# Side-chain replacements in a minibinder against a putative pterin-4-alpha-carbinolamine dehydratase

A mostly helical protein surface that mixes aliphatic side chains with amides and charged groups poses a double problem: a binder must cover the hydrocarbon without stranding the polar groups beside it. Such is the site considered here, on a putative pterin-4-alpha-carbinolamine dehydratase from Flavobacteriales. All structures and outcomes below are computed predictions, not measurements.

Target sequence: MYHLEDFKTKVKALNLNWEYKNNGIYKEFILNDFKEALSFMNQVGELAEIQNHHPKWTNLYNKVQIYLTTHDFNGITDKDFNLALGIDQIFSKL

Starting binder, 66 residues: DFVDEARAAIREMFKAEPPTAESVEEMREFVRRAKERGVSPRIIELFEISYDVGLKVYEESLKENQ

Predicted complex (target, then binder):
């Protein structure tokens, strides 16, 4: 349950660089090519299944745009931050 | 089976907000056991990522009470 001010505090505490957008959090990832983008998305998909929380996302060639929100709350929850942290770690290990 | 048990442990760890010390420790043991059993590197990496996230969130919760 995070409004904008609480979001800024939590993002700083977790050292996240995701953007507040439309009652959710957003980040664009730039991969080297389509093959790497697809591999990244597959790993994110596996993590999303494990956490039982799933992104709204778009892929265009080497770009993957990921939007996280908690639909039942219509806002940001810890589930969004937990998945964002894991996504950042997947990307950092590519 | 073991992989399914590890997935369940991850889901339980993230149900608590923040994760409990016990759930984080349990997940650490699942990662160690996954490496010993020779579970695929991709699956081990996903378990390690989940553990690292849970640990980070738990540690930050302790700082909020300092």
């Amino acid at each position: 349950m995070y409004h904008l001010e609480d979001f800024k505090t939590k993002v700083k505490a977790l050292n996240l660089n995701w953007e507040y957008k439309n009652n959710g959090i957003y980040k664009e990832f730039i991969l080297n090519d389509f093959k790497e983008a697809l591999s990244f998305m597959n790993q994110v998909g596996e993590l999303a299944e494990i956490q039982n929380h799933h992104p709204k996302w778009t892929n265009l060639y080497n770009k993957v745009q990921i939007y996280l929100t908690t639909h039942d709350f219509n806002g940001i929850t810890d589930k969004d931050f937990n998945l964002a942290l894991g996504i950042d770690q997947i990307f950092s290990k590519l | 089976d073991f992989v399914d048990e590890a997935r369940a442990a991850i889901r339980e760890m993230f149900k608590a907000e923040p994760p409990t010390a016990e759930s984080v420790e349990e997940m650490r043991e699942f990662v160690r056991r996954a490496k010993e059993r020779g579970v695929s590197p991709r699956i081990i990496e996903l378990f390690e990522i989940s553990y690292d996230v849970g640990l980070k969130v738990y540690e930050e919760s302790l700082k909020e009470n300092q």

The binder approaches with its first and third helices and one loop residue. Each round makes one or two replacements in the best design so far, called the reference.

## Round 1: V53T

With V53T, the modelled complex seems more loosely bound. On the binder's third helix, threonine meets target N82 and L85 as valine does, but exchanges a methyl group for a hydroxyl, probably a poorer neighbour for leucine. Elsewhere, binder V57 reaches target D78, while binder R11 loses its hydrogen bond to the backbone of target I50.

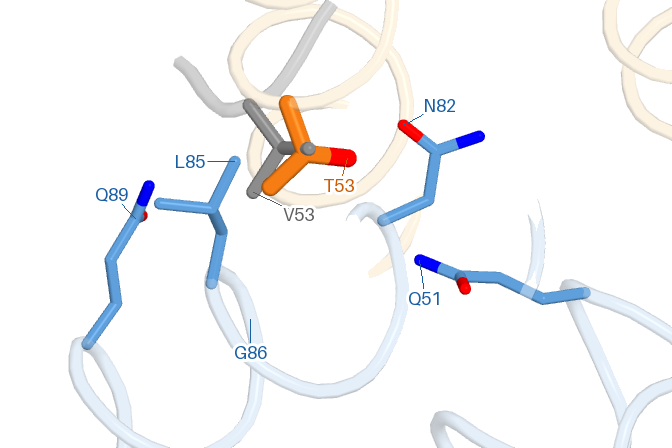
V53T near target N82 and L85, with the old side chain gray, the new one orange and target residues blue. The close-ups each come from a single predicted structure, whose polar contacts are dashed; only those that persist from model to model count as bonds in the text.

## Round 2: R11L and I49W

R11L with I49W gives a much worse predicted binder, which the model cannot place reliably. In the reference, R11 on the first helix hydrogen-bonds to the backbone of target E49 and I50, and I49 on the third lies against target L47, G86 and Q89. Leucine's side chain cannot donate such bonds, and tryptophan may be too bulky; either could be responsible.

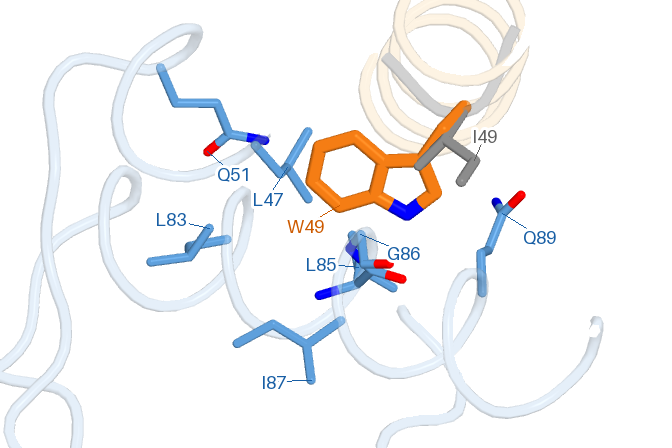
I49W, laid onto the earlier design's pose, near target L47, G86 and Q89.

## Round 3: E17K and L46H

E17K with L46H seems to diminish predicted affinity sharply, leaving no dependable binding mode. Binder E17 lies in a loop beside the like-charged target D78, so lysine looks favorable on charge alone. Histidine, however, puts a polar ring where binder L46 covers target E46, L47 and I50. That may be the greater cost, though the pair does not separate the effects.

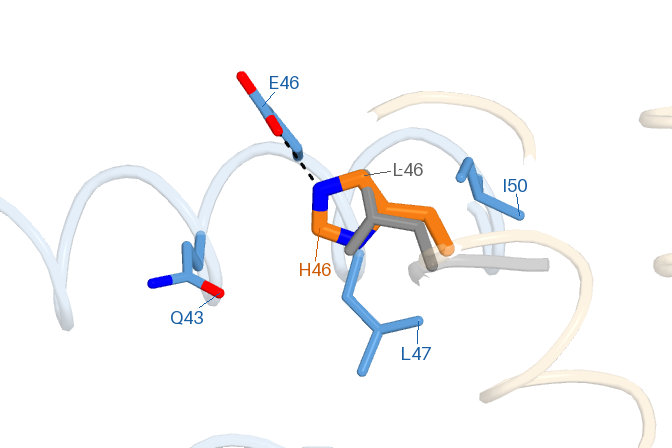
L46H near target E46, L47 and I50.

## Round 4: F14W and K56R

Carrying F14W and K56R, the binder is predicted to underperform the reference by a wide margin, and its position becomes uncertain. Binder F14 normally rests against target Q51 and N82, and binder K56 against target L14 and L85. Both replacements preserve chemical class but add bulk, which one or both sites may not accommodate.

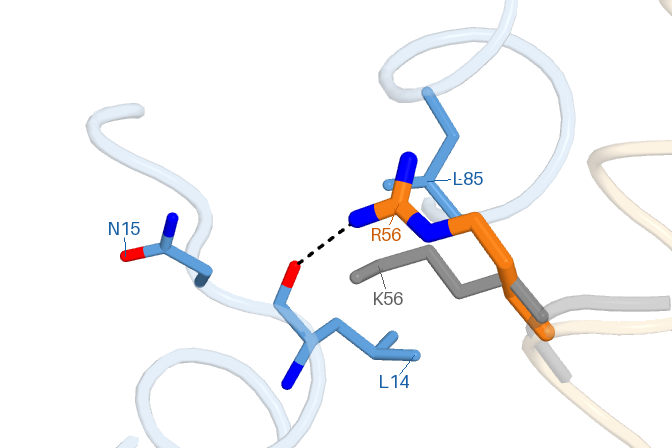
K56R near target L14, N15 and L85.

## Round 5: E60D

With E60D, the complex is expected to be more loosely bound. Late in the binder's third helix, glutamate touches target A13 and L14, whereas aspartate reaches only L14. The charge is unchanged, so the missing methylene group probably matters.

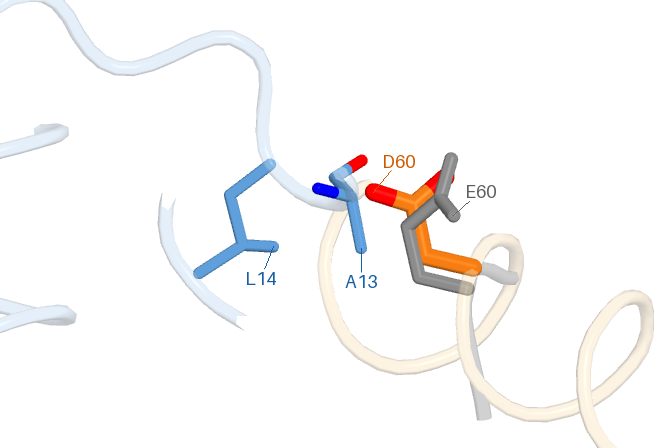
E60D beside target A13 and L14.

## Round 6: K56Q

K56Q yields a worse predicted binder. Glutamine stays against target L85 and gains a hydrogen bond to the backbone of target L14, but gives up lysine's packing against that residue. Lysine's long hydrocarbon stem may be worth more between these leucines than the new bond.

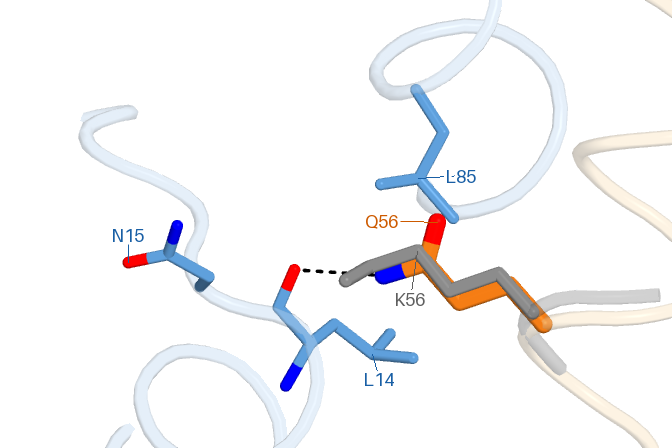
K56Q near target L14 and L85.

## Round 7: I10V

I10V seems to enhance affinity in the model, and the variant becomes the reference. From the binder's first helix, valine contacts target I50 just as isoleucine does. The smaller side chain may fit more easily, but the contacts themselves do not explain the gain.

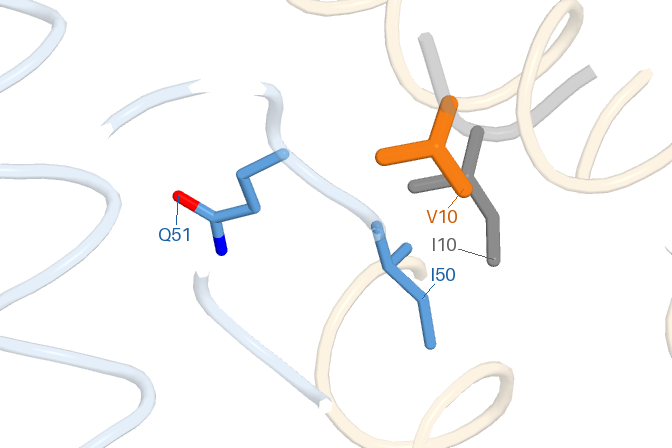
I10V beside target I50 and Q51.

## Round 8: L46R and S50K

With L46R and S50K, the binder is predicted to fall far below the reference, and no credible arrangement emerges. In the reference, binder L46 lies against target E46 and I50, while binder S50 only grazes target L47, I50 and Q51. Two long, positive side chains probably suit this partly aliphatic patch poorly.

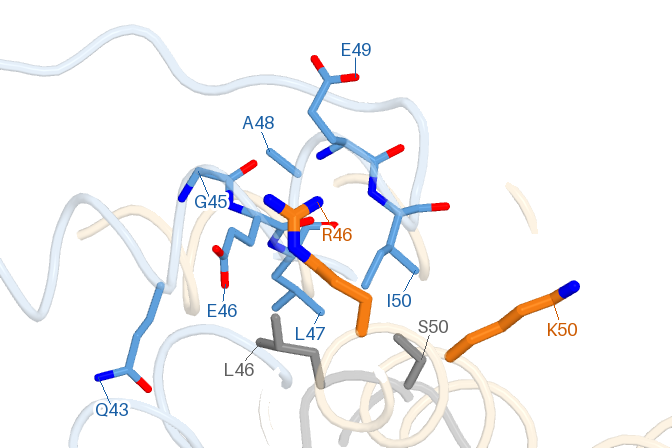
L46R and S50K, laid onto the earlier design's pose, near target E46, L47 and I50.

## Round 9: D52N and E60Q

With D52N and E60Q, the modelled complex seems more tightly bound, and both replacements are carried forward. Binder position 52 remains at the fringe of target Q89, and Q60 retains glutamate's contacts with target A13 and L14. Each replacement turns an acid into an amide of similar size, which may lower the cost of shedding water. Their separate contributions are unknown.

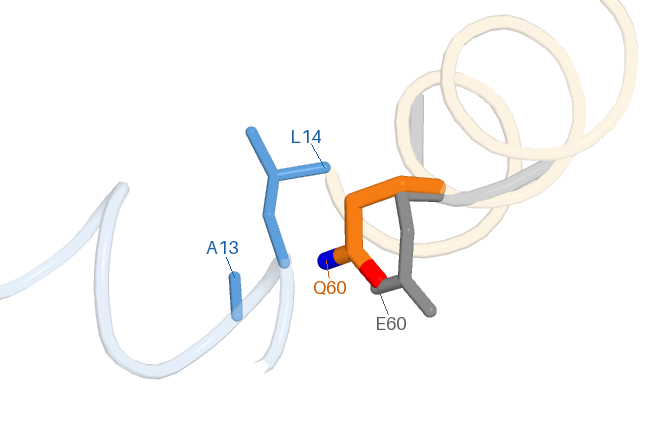
E60Q beside target A13 and L14.

## Round 10: R7K and S50N

R7K with S50N makes a better predicted binder, and both enter the reference. On the first helix, K7 keeps arginine's contact with target I50. Binder N50 forms a hydrogen bond to target Q51, where serine offers only glancing contacts nearby, although binder I49 loses touch with target L47. The pairing of amides is a plausible source of the gain, but lysine may also contribute.

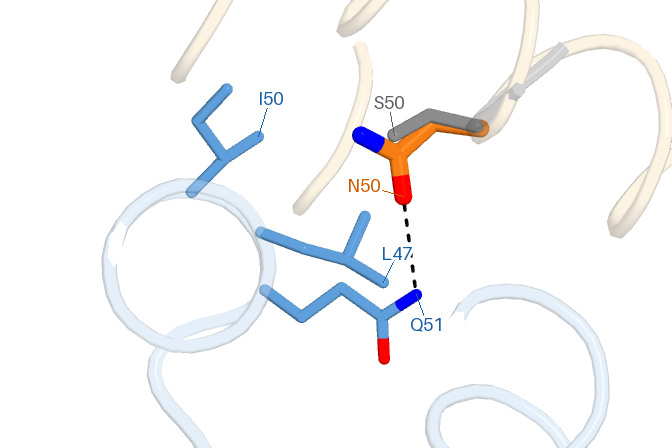
S50N near target L47, I50 and Q51.

## Round 11: F14W and E64Y

F14W with E64Y seems to reduce computed affinity greatly. Tryptophan still meets target Q51 and N82, while tyrosine loses glutamate's faint contact with target A13. The surroundings shift: binder E17 hydrogen-bonds to target N82 and binder I49 reaches target L47 and I90, but binder R11 leaves target N52 and binder L46 leaves target E46. The larger ring may be displacing the binder, although F14W is never tested alone.

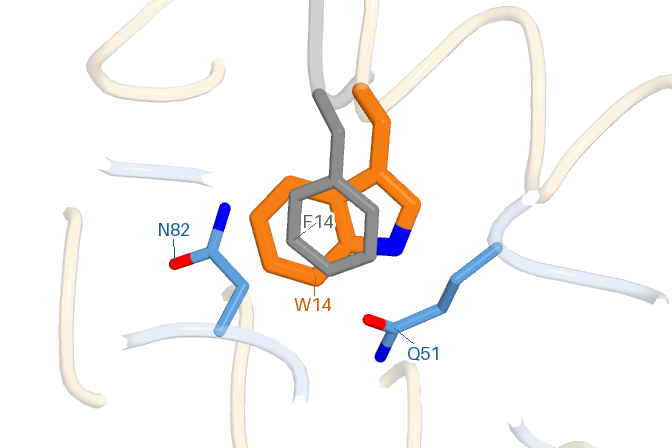
F14W beside target Q51 and N82.

## Round 12: R11D and R42K

Bearing R11D and R42K, the binder is expected to underperform the reference. Aspartate loses arginine's hydrogen bonding to the backbone of target E49 and I50, and its contact with target N52. On the third helix, K42 fails to keep the salt bridge to target E46. Binder I49 regains target L47, which apparently does not compensate for these polar losses.

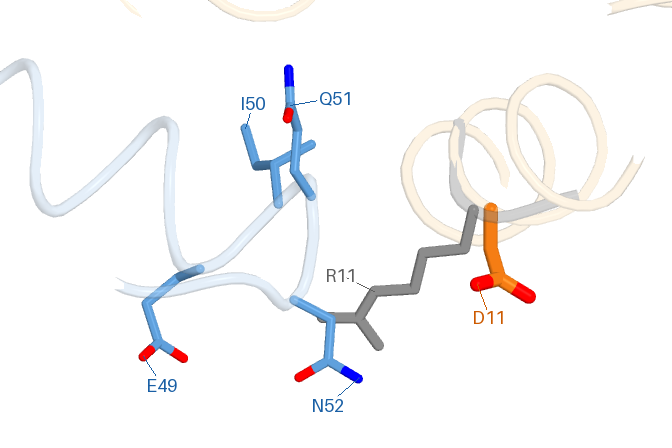
R11D near target E49, I50 and N52.

## Round 13: F14I and E17D

With F14I and E17D, the predicted complex is far more loosely bound. Isoleucine still touches target Q51 and N82, but lacks a flat aromatic face to lay against their amides. Binder D17 no longer nestles against target D78, yet keeps a negative charge near it. Either change could account for the decline.

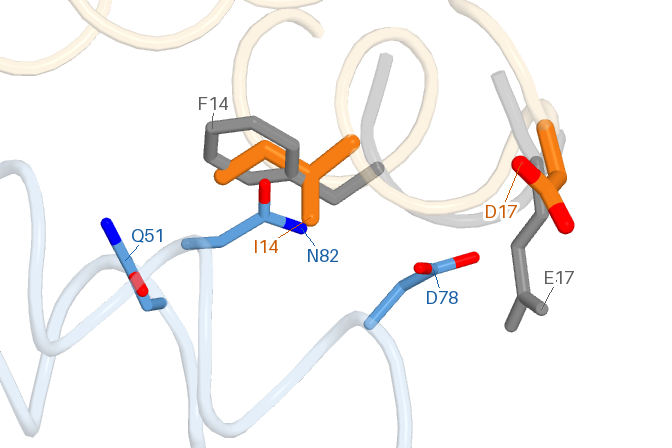
F14I and E17D near target Q51, D78 and N82.

## Round 14: R11K

R11K alone gives a worse predicted binder. Lysine preserves the charge but only brushes target I50 and N52, and the hydrogen bonding to the target backbone disappears. The site therefore seems to need arginine's reach and guanidinium donors, which leucine and aspartate also lack.

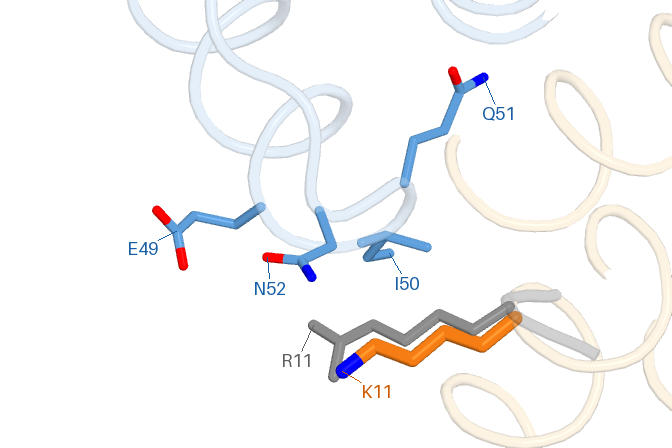
R11K near target E49, I50 and N52.

## Round 15: E17P and I43L

E17P with I43L is predicted to enhance affinity, and the pair joins the reference. Proline keeps the loop against target D78 while removing the like charge, and may also stiffen it. Binder position 43, on the third helix, makes no lasting target contact with either side chain. Relief of repulsion is the readier explanation, but an internal effect of leucine cannot be excluded.

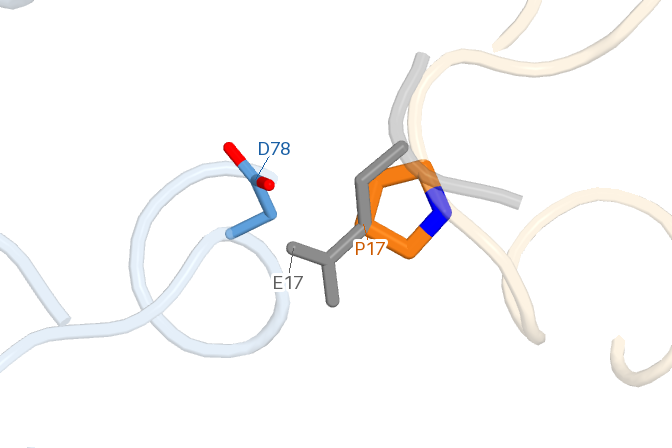
E17P beside target D78.

## Round 16: V53Y

With V53Y, the binder is predicted to trail the reference by far, and cannot be positioned with confidence. Binder V53 sits against target N82 and L85, on the face of a helix. A phenol ring probably needs more room than this spot provides.

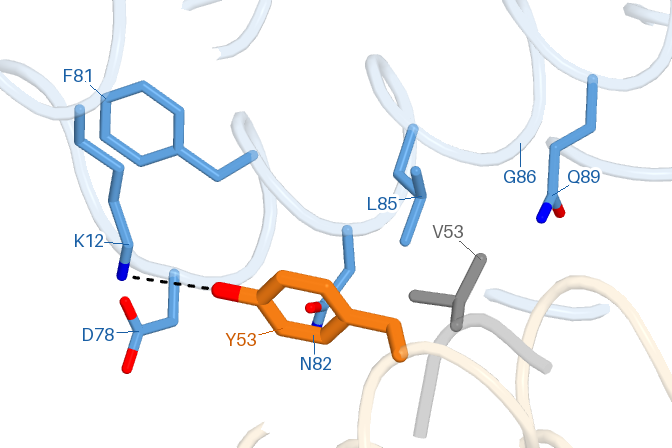
V53Y near target N82, L85 and G86.

## Round 17: R42K

With R42K, the modelled complex seems about as tightly bound as the reference, which is retained. Here lysine preserves both the close contact and the salt bridge with target E46, so either cation appears adequate. This points to R11D as the main liability in round 12, although the reference has since changed.

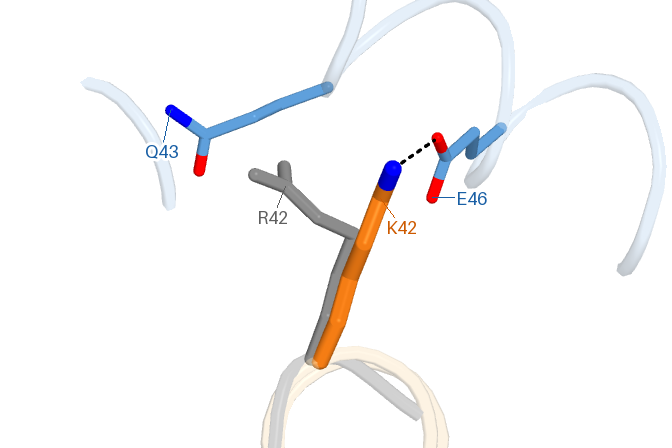
R42K near target Q43 and E46.

## Round 18: R11L and L46R

R11L with L46R produces a much worse predicted binder. Binder L11 touches target Q51 but forfeits the backbone hydrogen bonding. Binder R46 gains a salt bridge to target E46 and stays against target I50, but loses target L47, which binder I49 now contacts. The new ion pair apparently cannot offset the combined losses.

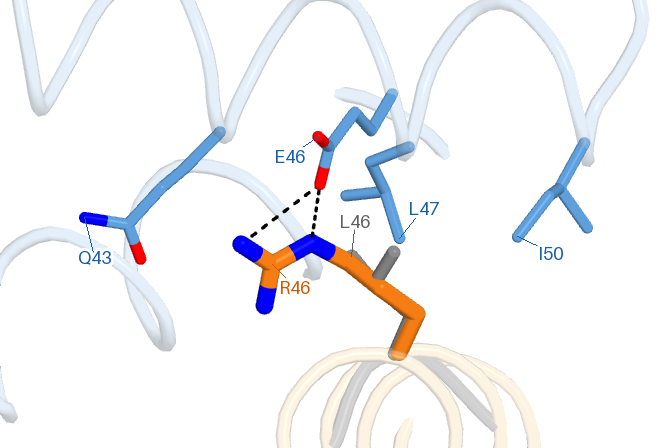
L46R near target E46, L47 and I50.

## Round 19: V53F

V53F seems to diminish predicted affinity severely, with no trustworthy placement of the binder. Phenylalanine lacks tyrosine's hydroxyl yet fares similarly, so ring bulk against target N82 and L85 is the likely problem. Together with the threonine result, this suggests a position sensitive to both size and polarity.

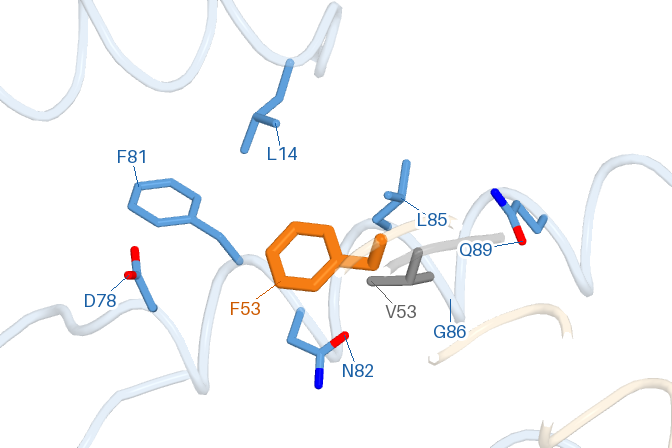
V53F near target N82, L85 and G86.

## The resulting design

The best design is the reference established in round 15, which carries R7K, I10V, E17P, I43L, S50N, D52N and E60Q. It is predicted to bind far better than the starting design, with a confidently modelled interface. In that model, binder N52 also hydrogen-bonds to target Q89, binder K56 to the backbone of target L14, and binder E45 forms a salt bridge with target K93.

Final binder: DFVDEAKAAVREMFKAPPPTAESVEEMREFVRRAKERGVSPRLIELFEINYNVGLKVYEQSLKENQ

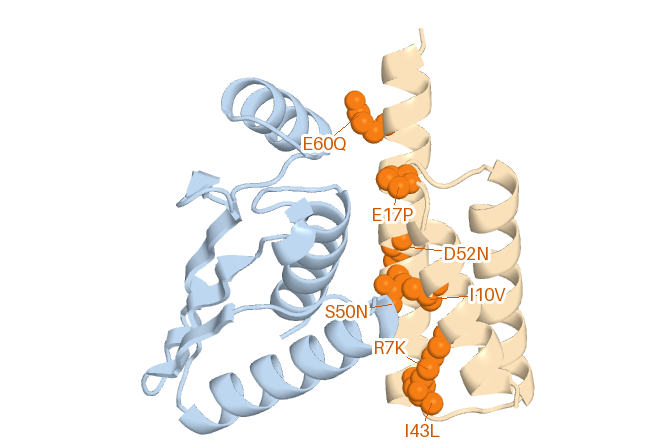
The final complex, with the target pale blue, the binder pale orange and side chains that differ from the start as orange spheres.

## What the target asks of a binder

The predictions favor modest aliphatic side chains over the target's hydrocarbon: valine at binder position 10 against target I50, and valine at 53 against target N82 and L85. Binder L46, I49 and F14 also appear worth keeping, though they are only ever replaced in pairs.

Around these, the favored polar groups are arginine at binder position 11 for the backbone of target E49 and I50, either arginine or lysine at 42 for target E46, and lysine at 56 across target L14 and L85. Also from paired replacements, the predictions lean toward lysine at binder position 7, amides at 50, 52 and 60, and an uncharged proline at 17 beside target D78.

They disfavor rings or a hydroxyl at binder position 53, shorter side chains at 11, 56 and 60, and, less certainly, polar residues at 46 or added bulk at 14 and 49. On this surface, a new hydrogen bond or salt bridge does not reliably improve predicted binding when existing packing is given up for it.